Side-chain substitutions in a minibinder against an Actinomycetales ATP-binding protein

The target is an ATP-binding protein from Actinomycetales, possibly a single domain of it, and the binder has 94 residues.

Target sequence: MRAVSILMEAHMNIIIGVRGSARELAIDVDLDFDELSSRVEAAIRDGSVLDLVDSKKERYLIPANAIGYVQMSEQAERRVGFAIG

Starting design: GITFKEFLKKVLEKNFGLPVPNFPDDKEGSKILILFLISPGLRIKVEKNGKKAKISIIRSKKSKDKKLQERFYEVFKKEAKKLGIDVEVEKIIQ

Backbone model:
């Protein structure tokens, strides 16, 4: 159950498995599920670059051919604050 | 019974040597989407929303991986039936 007092959009977590590596990239973005999934699927379909800016303003440019998998889920963060919501 | 995550690992890690992320599959109401990029023109889309799950094995018309698409489909269907996993599995050509 989400509190109505949250003034921000739901935060999304995206996990990217890099092809040929055990390493994962975990990125928190301020996009809703449908917007994030649409952007990811478009980059994959077009063979282009997935361009993401996280909540800390760090930019990630991930070529589609470097991606082994992508997991998208709603942020399970319990943070309740007026700075972010 | 086994979890949906354990089912995915049995198919993807054990049968195909593909890593599966450690997603939170035991949370009610969670909406999860996972895309496995197998090869150019072949991907597997896993959608889970609560207890409902769907696996789409998606191949482009130009992909050379028709046999591989069929193999993924067959193994997912077989393992789901064997393990009693309630999941829709489909093949898509686009």
């Amino acid at each position: 159950m989400r509190a109505v007092s949250i003034l921000m959009e739901a935060h999304m977590n995206i996990i990217i498995g890099v092809r040929g590596s055990a390493r994962e990239l975990a990125i928190d973005v301020d996009l809703d599920f449908d917007e994030l999934s649409s952007r990811v699927e478009a980059a994959i379909r077009d063979g282009s670059v997935l361009d993401l800016v996280d909540s800390k303003k760090e930019r990630y440019l991930i070529p589609a051919n470097a991606i082994g998998y992508v997991q998208m889920s709603e942020q399970a963060e319990r943070r309740v604050g007026f700075a972010i919501g | 019974g086994i979890t949906f995550k354990e089912f995915l690992k049995k198919v993807l890690e054990k049968n195909f040597g593909l890593p599966v992320p450690n997603f939170p599959d035991d949370k009610e109401g969670s909406k999860i989407l996972i895309l496995f990029l197998i090869s150019p023109g072949l991907r597997i889309k896993v959608e889970k929303n609560g207890k409902k799950a769907k696996i789409s094995i998606i191949r482009s018309k130009k992909s050379k991986d028709k046999k591989l698409q069929e193999r993924f489909y067959e193994v997912f269907k077989k393992e789901a039936k064997k393990l009693g996993i309630d999941v829709e599995v489909e093949k898509i050509i686009q």

The binder's first strand pairs with a target strand, with backbone hydrogen bonds from Leu33, Leu35 and Leu37 to target Met72, Val70 and Gly68. Binder Lys31 and Leu33 rest against Phe33 of a target helix, and Leu37 reaches target Ile44 and Ile67. Binder Pro19, Pro21, Phe23, Ile34 and Phe36 together cover target Tyr69 and Gln71, while Lys45 forms a salt bridge with target Glu41.

All structures and binding changes here are computed predictions, not laboratory measurements. Each mutant is made from and compared with the reference, the best design so far, and substitutions always refer to the binder.

1. K31Y is predicted to impair binding severely. The original lysine, on the first strand, lies against target Phe33, but the mutant has no reliable pose. A rigid ring may fit poorly where a flexible chain lay.

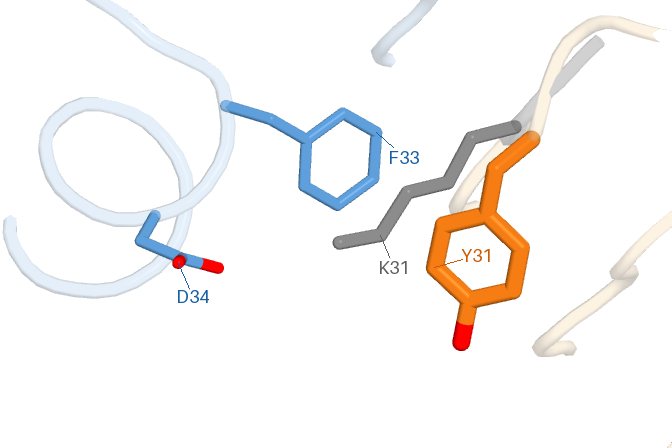
K31Y overlaid on the earlier pose near target Phe33 and Asp34, with the old side chain gray, the new one orange and target residues blue. The close-ups each come from a single predicted structure, whose polar contacts are dashed; some don't hold up in repeat predictions, and the text doesn't count them.

2. N22H scores below the reference. Asparagine and histidine at this loop position both only graze target Gln71, so the contacts do not explain the decline.

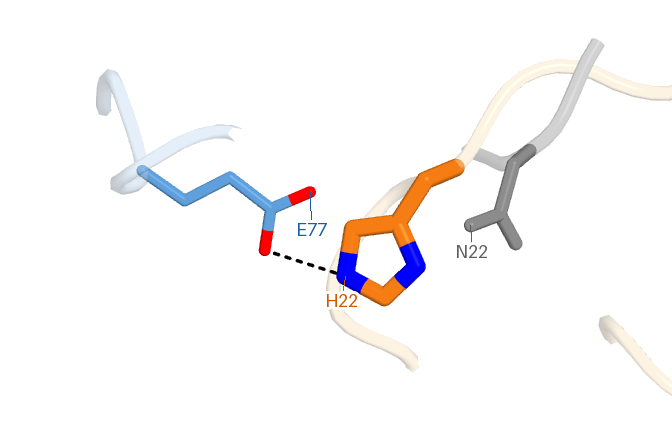
N22H with target Glu77.

3. K27Y leaves predicted affinity essentially unchanged. Neither loop residue makes lasting contact with the target. Binder Phe23 loses its packing on target Gln71, apparently at little cost.

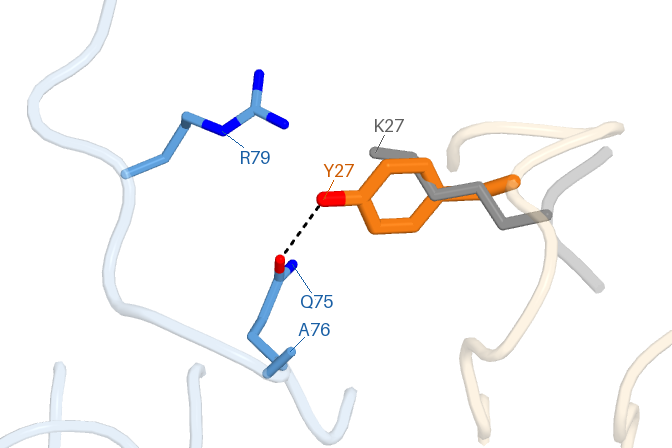
K27Y with target Gln75, Ala76 and Arg79.

4. K31M+I34Q is computed to be highly unfavorable. These strand positions originally meet target Phe33 and Gln71, respectively, and the mutant cannot be placed with confidence. Removing a charge at 31 or adding polarity at 34 could be responsible.

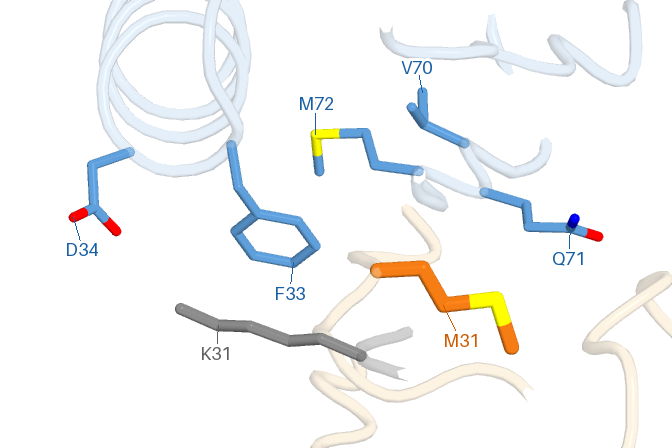
K31M overlaid on the earlier pose near target Phe33, Asp34 and Gln71.

5. With K31L+L33M, predicted affinity decreases sharply. Both original residues touch target Phe33, and Leu33 also touches target Met72. The mutant's pose is uncertain, and this pair alone cannot show which substitution is harmful.

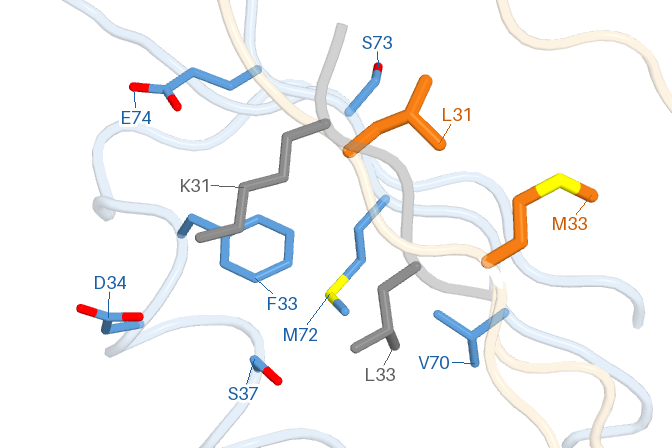
K31L+L33M with target Phe33, Asp34, Ser37 and Met72.

6. P19V is predicted to impair binding. Valine packs against target Tyr69 just as proline does. The contacts offer no explanation, although proline's ring may help hold the loop in shape.

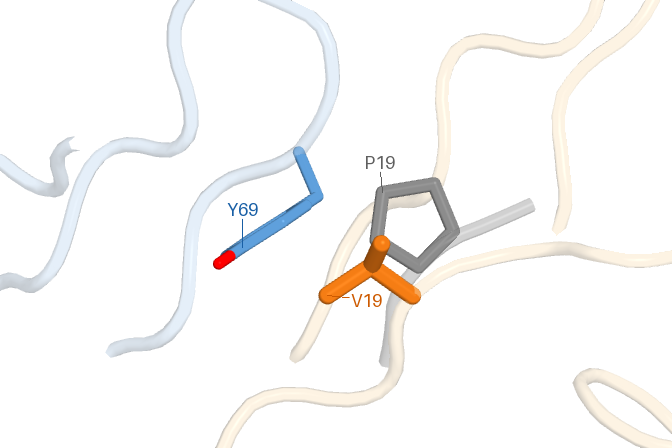
P19V with target Tyr69.

7. L33M is predicted to improve binding and becomes the reference. Methionine keeps leucine's contacts with target Phe33 and Met72, including the backbone bond, and adds target Ser37. Binder Leu35 also gains contact with target Ile44. A longer, unbranched chain probably fits better between the target's helix and strand. This result points to K31L as the liability in mutant 5.

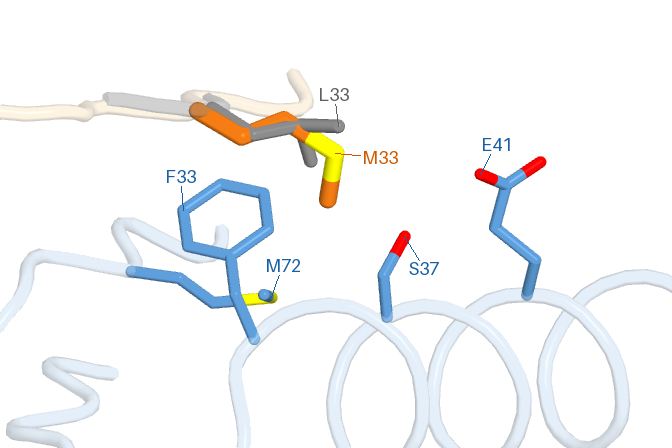
L33M with target Phe33, Ser37, Glu41 and Met72.

8. F23L+K31E is computed to be unfavorable. In the reference, Lys31 contacts target Phe33 and Glu74 and forms a backbone bond with the latter. Glutamate keeps that bond and the Phe33 contact, but brings negative charge close to Glu74. In the loop, leucine largely gives up phenylalanine's contact with target Gln71. Repulsion and reduced packing may both contribute.

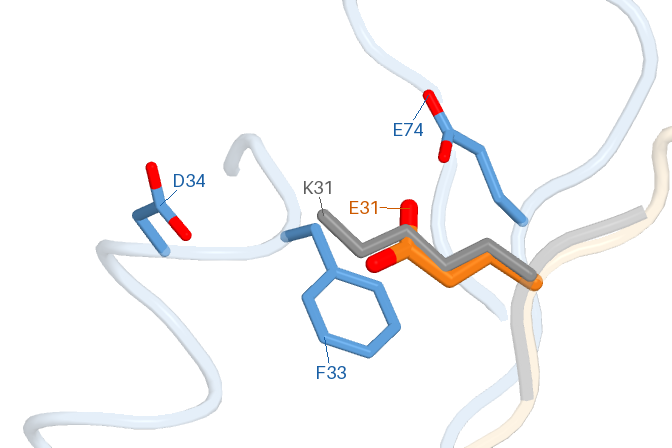
K31E with target Phe33, Asp34 and Glu74.

9. Predicted affinity decreases with K31G. Glycine loses the packing on target Phe33 and Glu74 and the backbone bond, and binder Phe23 again slips off target Gln71. A side chain at 31 seems to help secure this end of the strand.

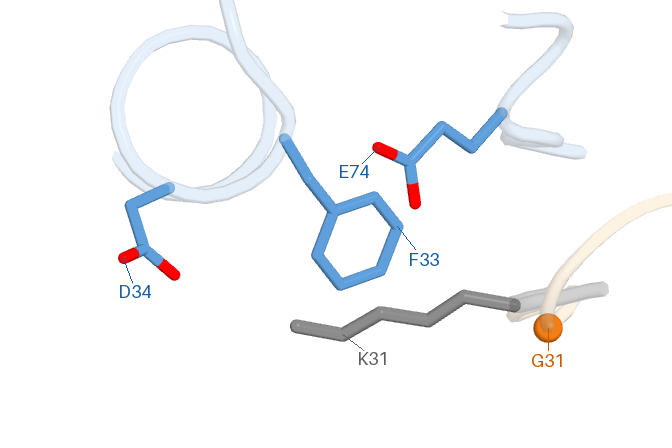
K31G with target Phe33, Asp34 and Glu74.

10. M33N scores far below the reference. Asparagine still meets target Phe33 and Met72 but misses Ser37. Binder Lys31 gains a salt bridge to target Glu74, yet Phe23, Lys31 and Leu35 all lose packing contacts. A short polar amide is probably ill suited to hydrophobic surroundings that accept leucine and methionine.

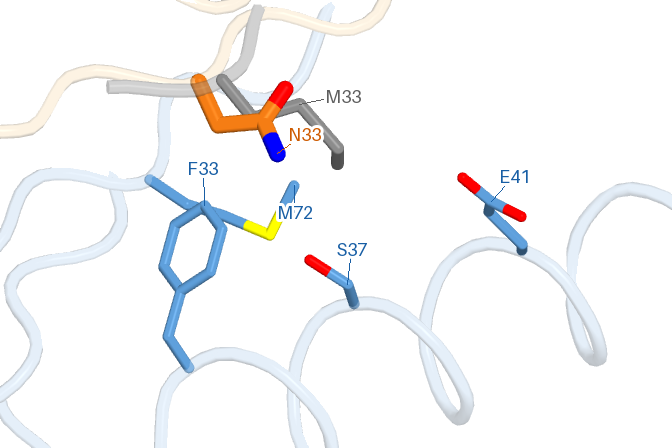
M33N with target Phe33, Ser37, Glu41 and Met72.

11. K31S+F36V is predicted to impair binding greatly. Serine, like glycine, loses the contact with target Phe33 and the backbone bond to target Glu74. Valine scarcely reaches target Tyr69, against which Phe36 lay. Both strand side chains shrink, and their costs cannot be separated.

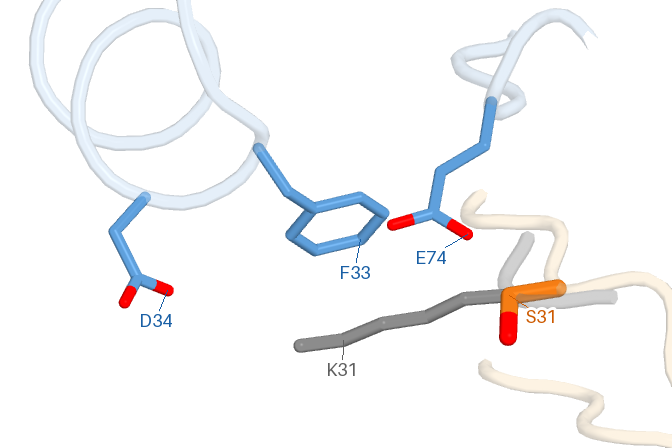
K31S with target Phe33, Asp34 and Glu74.

12. L37Q+I38S is computed to be strongly unfavorable, with no dependable pose. In the reference, Leu37 packs against target Ile44, Ile67 and Gly68, and its backbone bonds to target Arg19 and Gly68. Ile38 only brushes target Arg19. Either substitution might disturb this end of the strand.

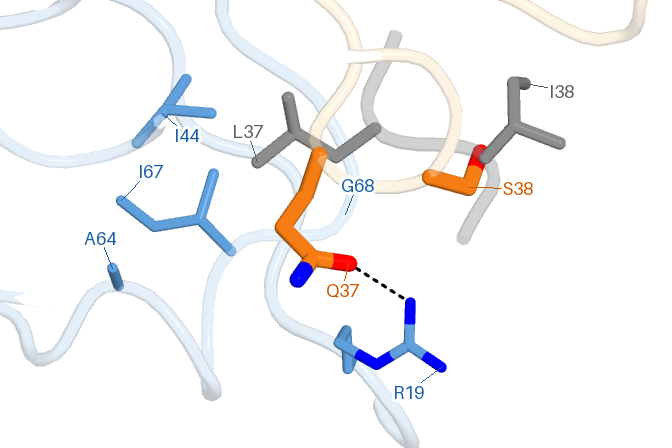
L37Q+I38S with target Arg19, Ile44, Ala64, Ile67 and Gly68.

13. With S30E+R43Y, predicted affinity increases greatly, and this mutant becomes the reference, retaining L33M. On the second strand, Arg43 hardly contacts target Glu41, whereas tyrosine hydrogen-bonds to it and packs against target Glu41, Ile44 and Arg45. Its ring and hydroxyl plausibly suit this partly hydrophobic, partly charged helix face. Loop residue 30 goes from no steady contact to skimming target Glu74 through Ala76. Binder Lys31 also gains a salt bridge to target Asp34, and Leu35 gains target Val40 and Glu41. The contacts suggest a larger role for tyrosine, but the substitutions arrive together.

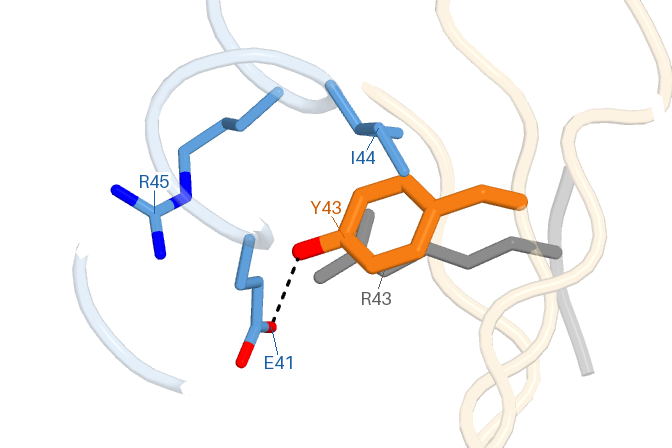
R43Y with target Glu41, Ile44 and Arg45.

14. I32K+L37N scores level with the reference and is not retained. Lysine rests on target Ser73, which isoleucine hardly reaches. Asparagine keeps leucine's backbone bonds and contact with target Ile44, and trades packing on target Ala64 for hydrogen bonds to the backbone of target Ala64 and Ile67. These bonds may offset lost packing, including that of binder Pro19 and Leu35. Polarity alone is therefore unlikely to explain mutant 12.

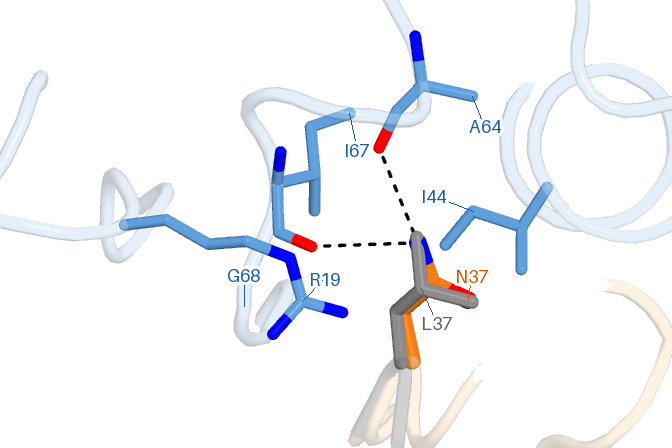
L37N with target Arg19, Ile44, Ala64, Ile67 and Gly68.

15. I32F+L37F is predicted to impair binding. Phe32 gains target Ser73, as lysine does. Phe37 keeps the backbone bonds but lies against target Arg19 in place of Ile44 and Ala64. The ring may be too large for the space leucine and asparagine occupy, though an effect of I32F cannot be excluded.

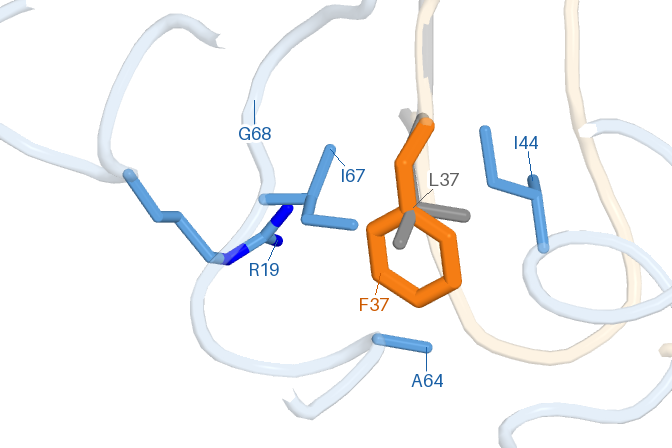
L37F with target Arg19, Ile44, Ala64, Ile67 and Gly68.

16. K31Q+I34V is computed to be about neutral, and the reference stands. Glutamine keeps contact with target Phe33 but loses the salt bridge to target Asp34 and the interactions with target Glu74. Valine meets target Gln71 as isoleucine does. In this background, a long polar chain at 31 appears sufficient without a positive charge.

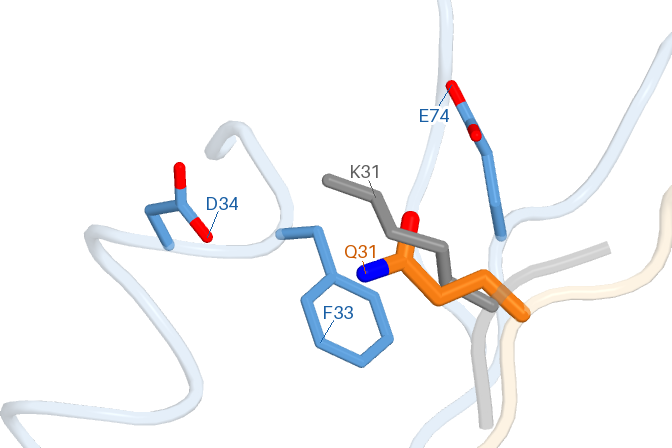
K31Q with target Phe33, Asp34 and Glu74.

17. Predicted affinity decreases with P21N+N22L. Asn21 replaces proline's packing on target Tyr69 with hydrogen bonds, involving backbone atoms, to target Tyr69 and Gln71. Leu22 makes firmer contact with Gln71 than asparagine does, but binder Pro19 leaves Tyr69. Despite added contacts elsewhere, losing both prolines' cover of that ring may be the greater effect.

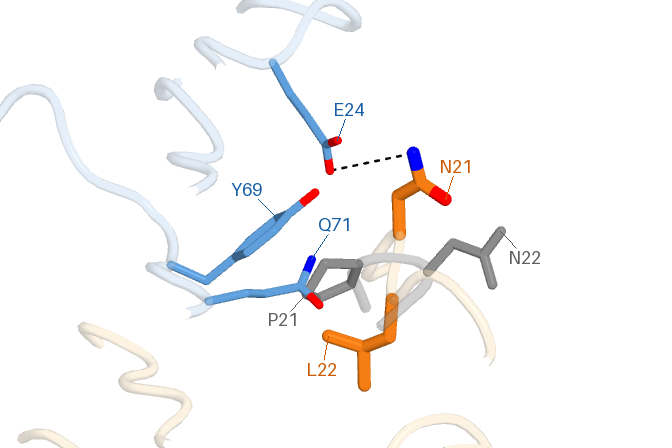
P21N+N22L with target Glu24, Tyr69 and Gln71.

18. I34M+L35R scores far below the reference and yields no trustworthy pose. Ile34 normally meets target Gln71, while Leu35 sits among target Val40, Glu41, Ile44 and Met72. Burying arginine in this mostly hydrophobic site is a plausible cause, although it is not tested alone.

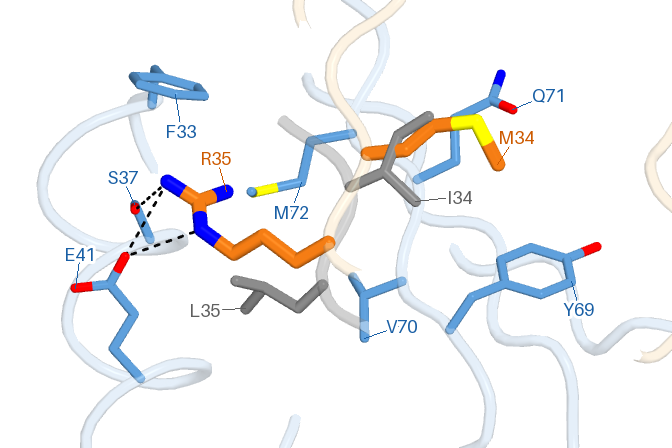
I34M+L35R with target Glu41, Val70, Gln71 and Met72.

19. E30S+Q94E makes no appreciable difference to predicted binding, and the reference stands. Restoring serine removes faint contacts with target Glu74 through Ala76, while either residue at 94, on the fourth strand, only grazes target Arg45. Unless Q94E compensates, Glu30 is dispensable and Tyr43 accounts for most of the gain in mutant 13.

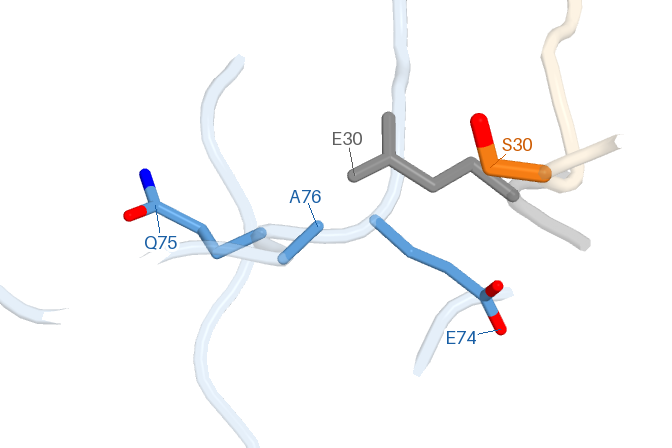
E30S with target Glu74, Gln75 and Ala76.

The best design overall is mutant 13, carrying S30E+L33M+R43Y. It scores far above the starting design and has a confidently modelled interface.

Final design: GITFKEFLKKVLEKNFGLPVPNFPDDKEGEKIMILFLISPGLYIKVEKNGKKAKISIIRSKKSKDKKLQERFYEVFKKEAKKLGIDVEVEKIIQ

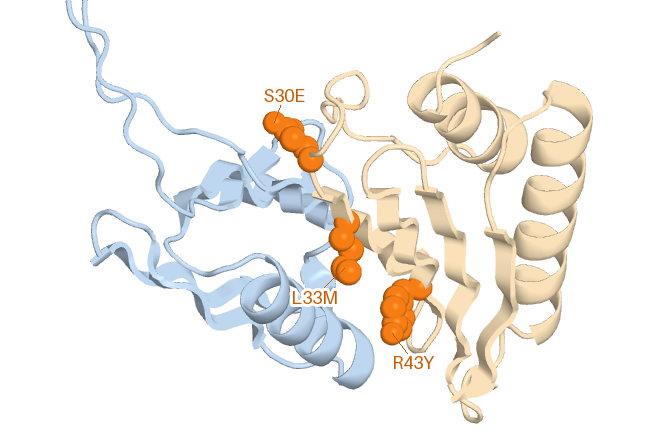
The final complex, with the target pale blue, the binder pale orange and side chains that differ from the start as orange spheres.

For this target, the predictions favor a binder strand paired with target Gly68 through Glu74 and side chains that reach the neighboring helix. Binder position 33 does best with methionine, and 35 is best left as leucine. Position 37 suits leucine, or apparently asparagine bonded to the target backbone. Position 31 favors a long polar chain, lysine or glutamine, against target Phe33. On the second strand, the predictions support tyrosine at 43 beside target Glu41, Ile44 and Arg45, with binder Lys45 retaining its salt bridge. Binder Pro19, Pro21 and Phe36 are worth keeping against target Tyr69, as are Phe23 and isoleucine or valine at 34 against target Gln71. Binder positions 27, 30 and 94 appear more permissive.

The predictions disfavor tyrosine, leucine or glycine at binder position 31, asparagine at 33, valine at 19 and histidine at 22. With less certainty, since the evidence comes from paired substitutions, they also disfavor methionine, serine or negative charge at 31, arginine at 35, a small side chain at 36 and an aromatic ring at 37.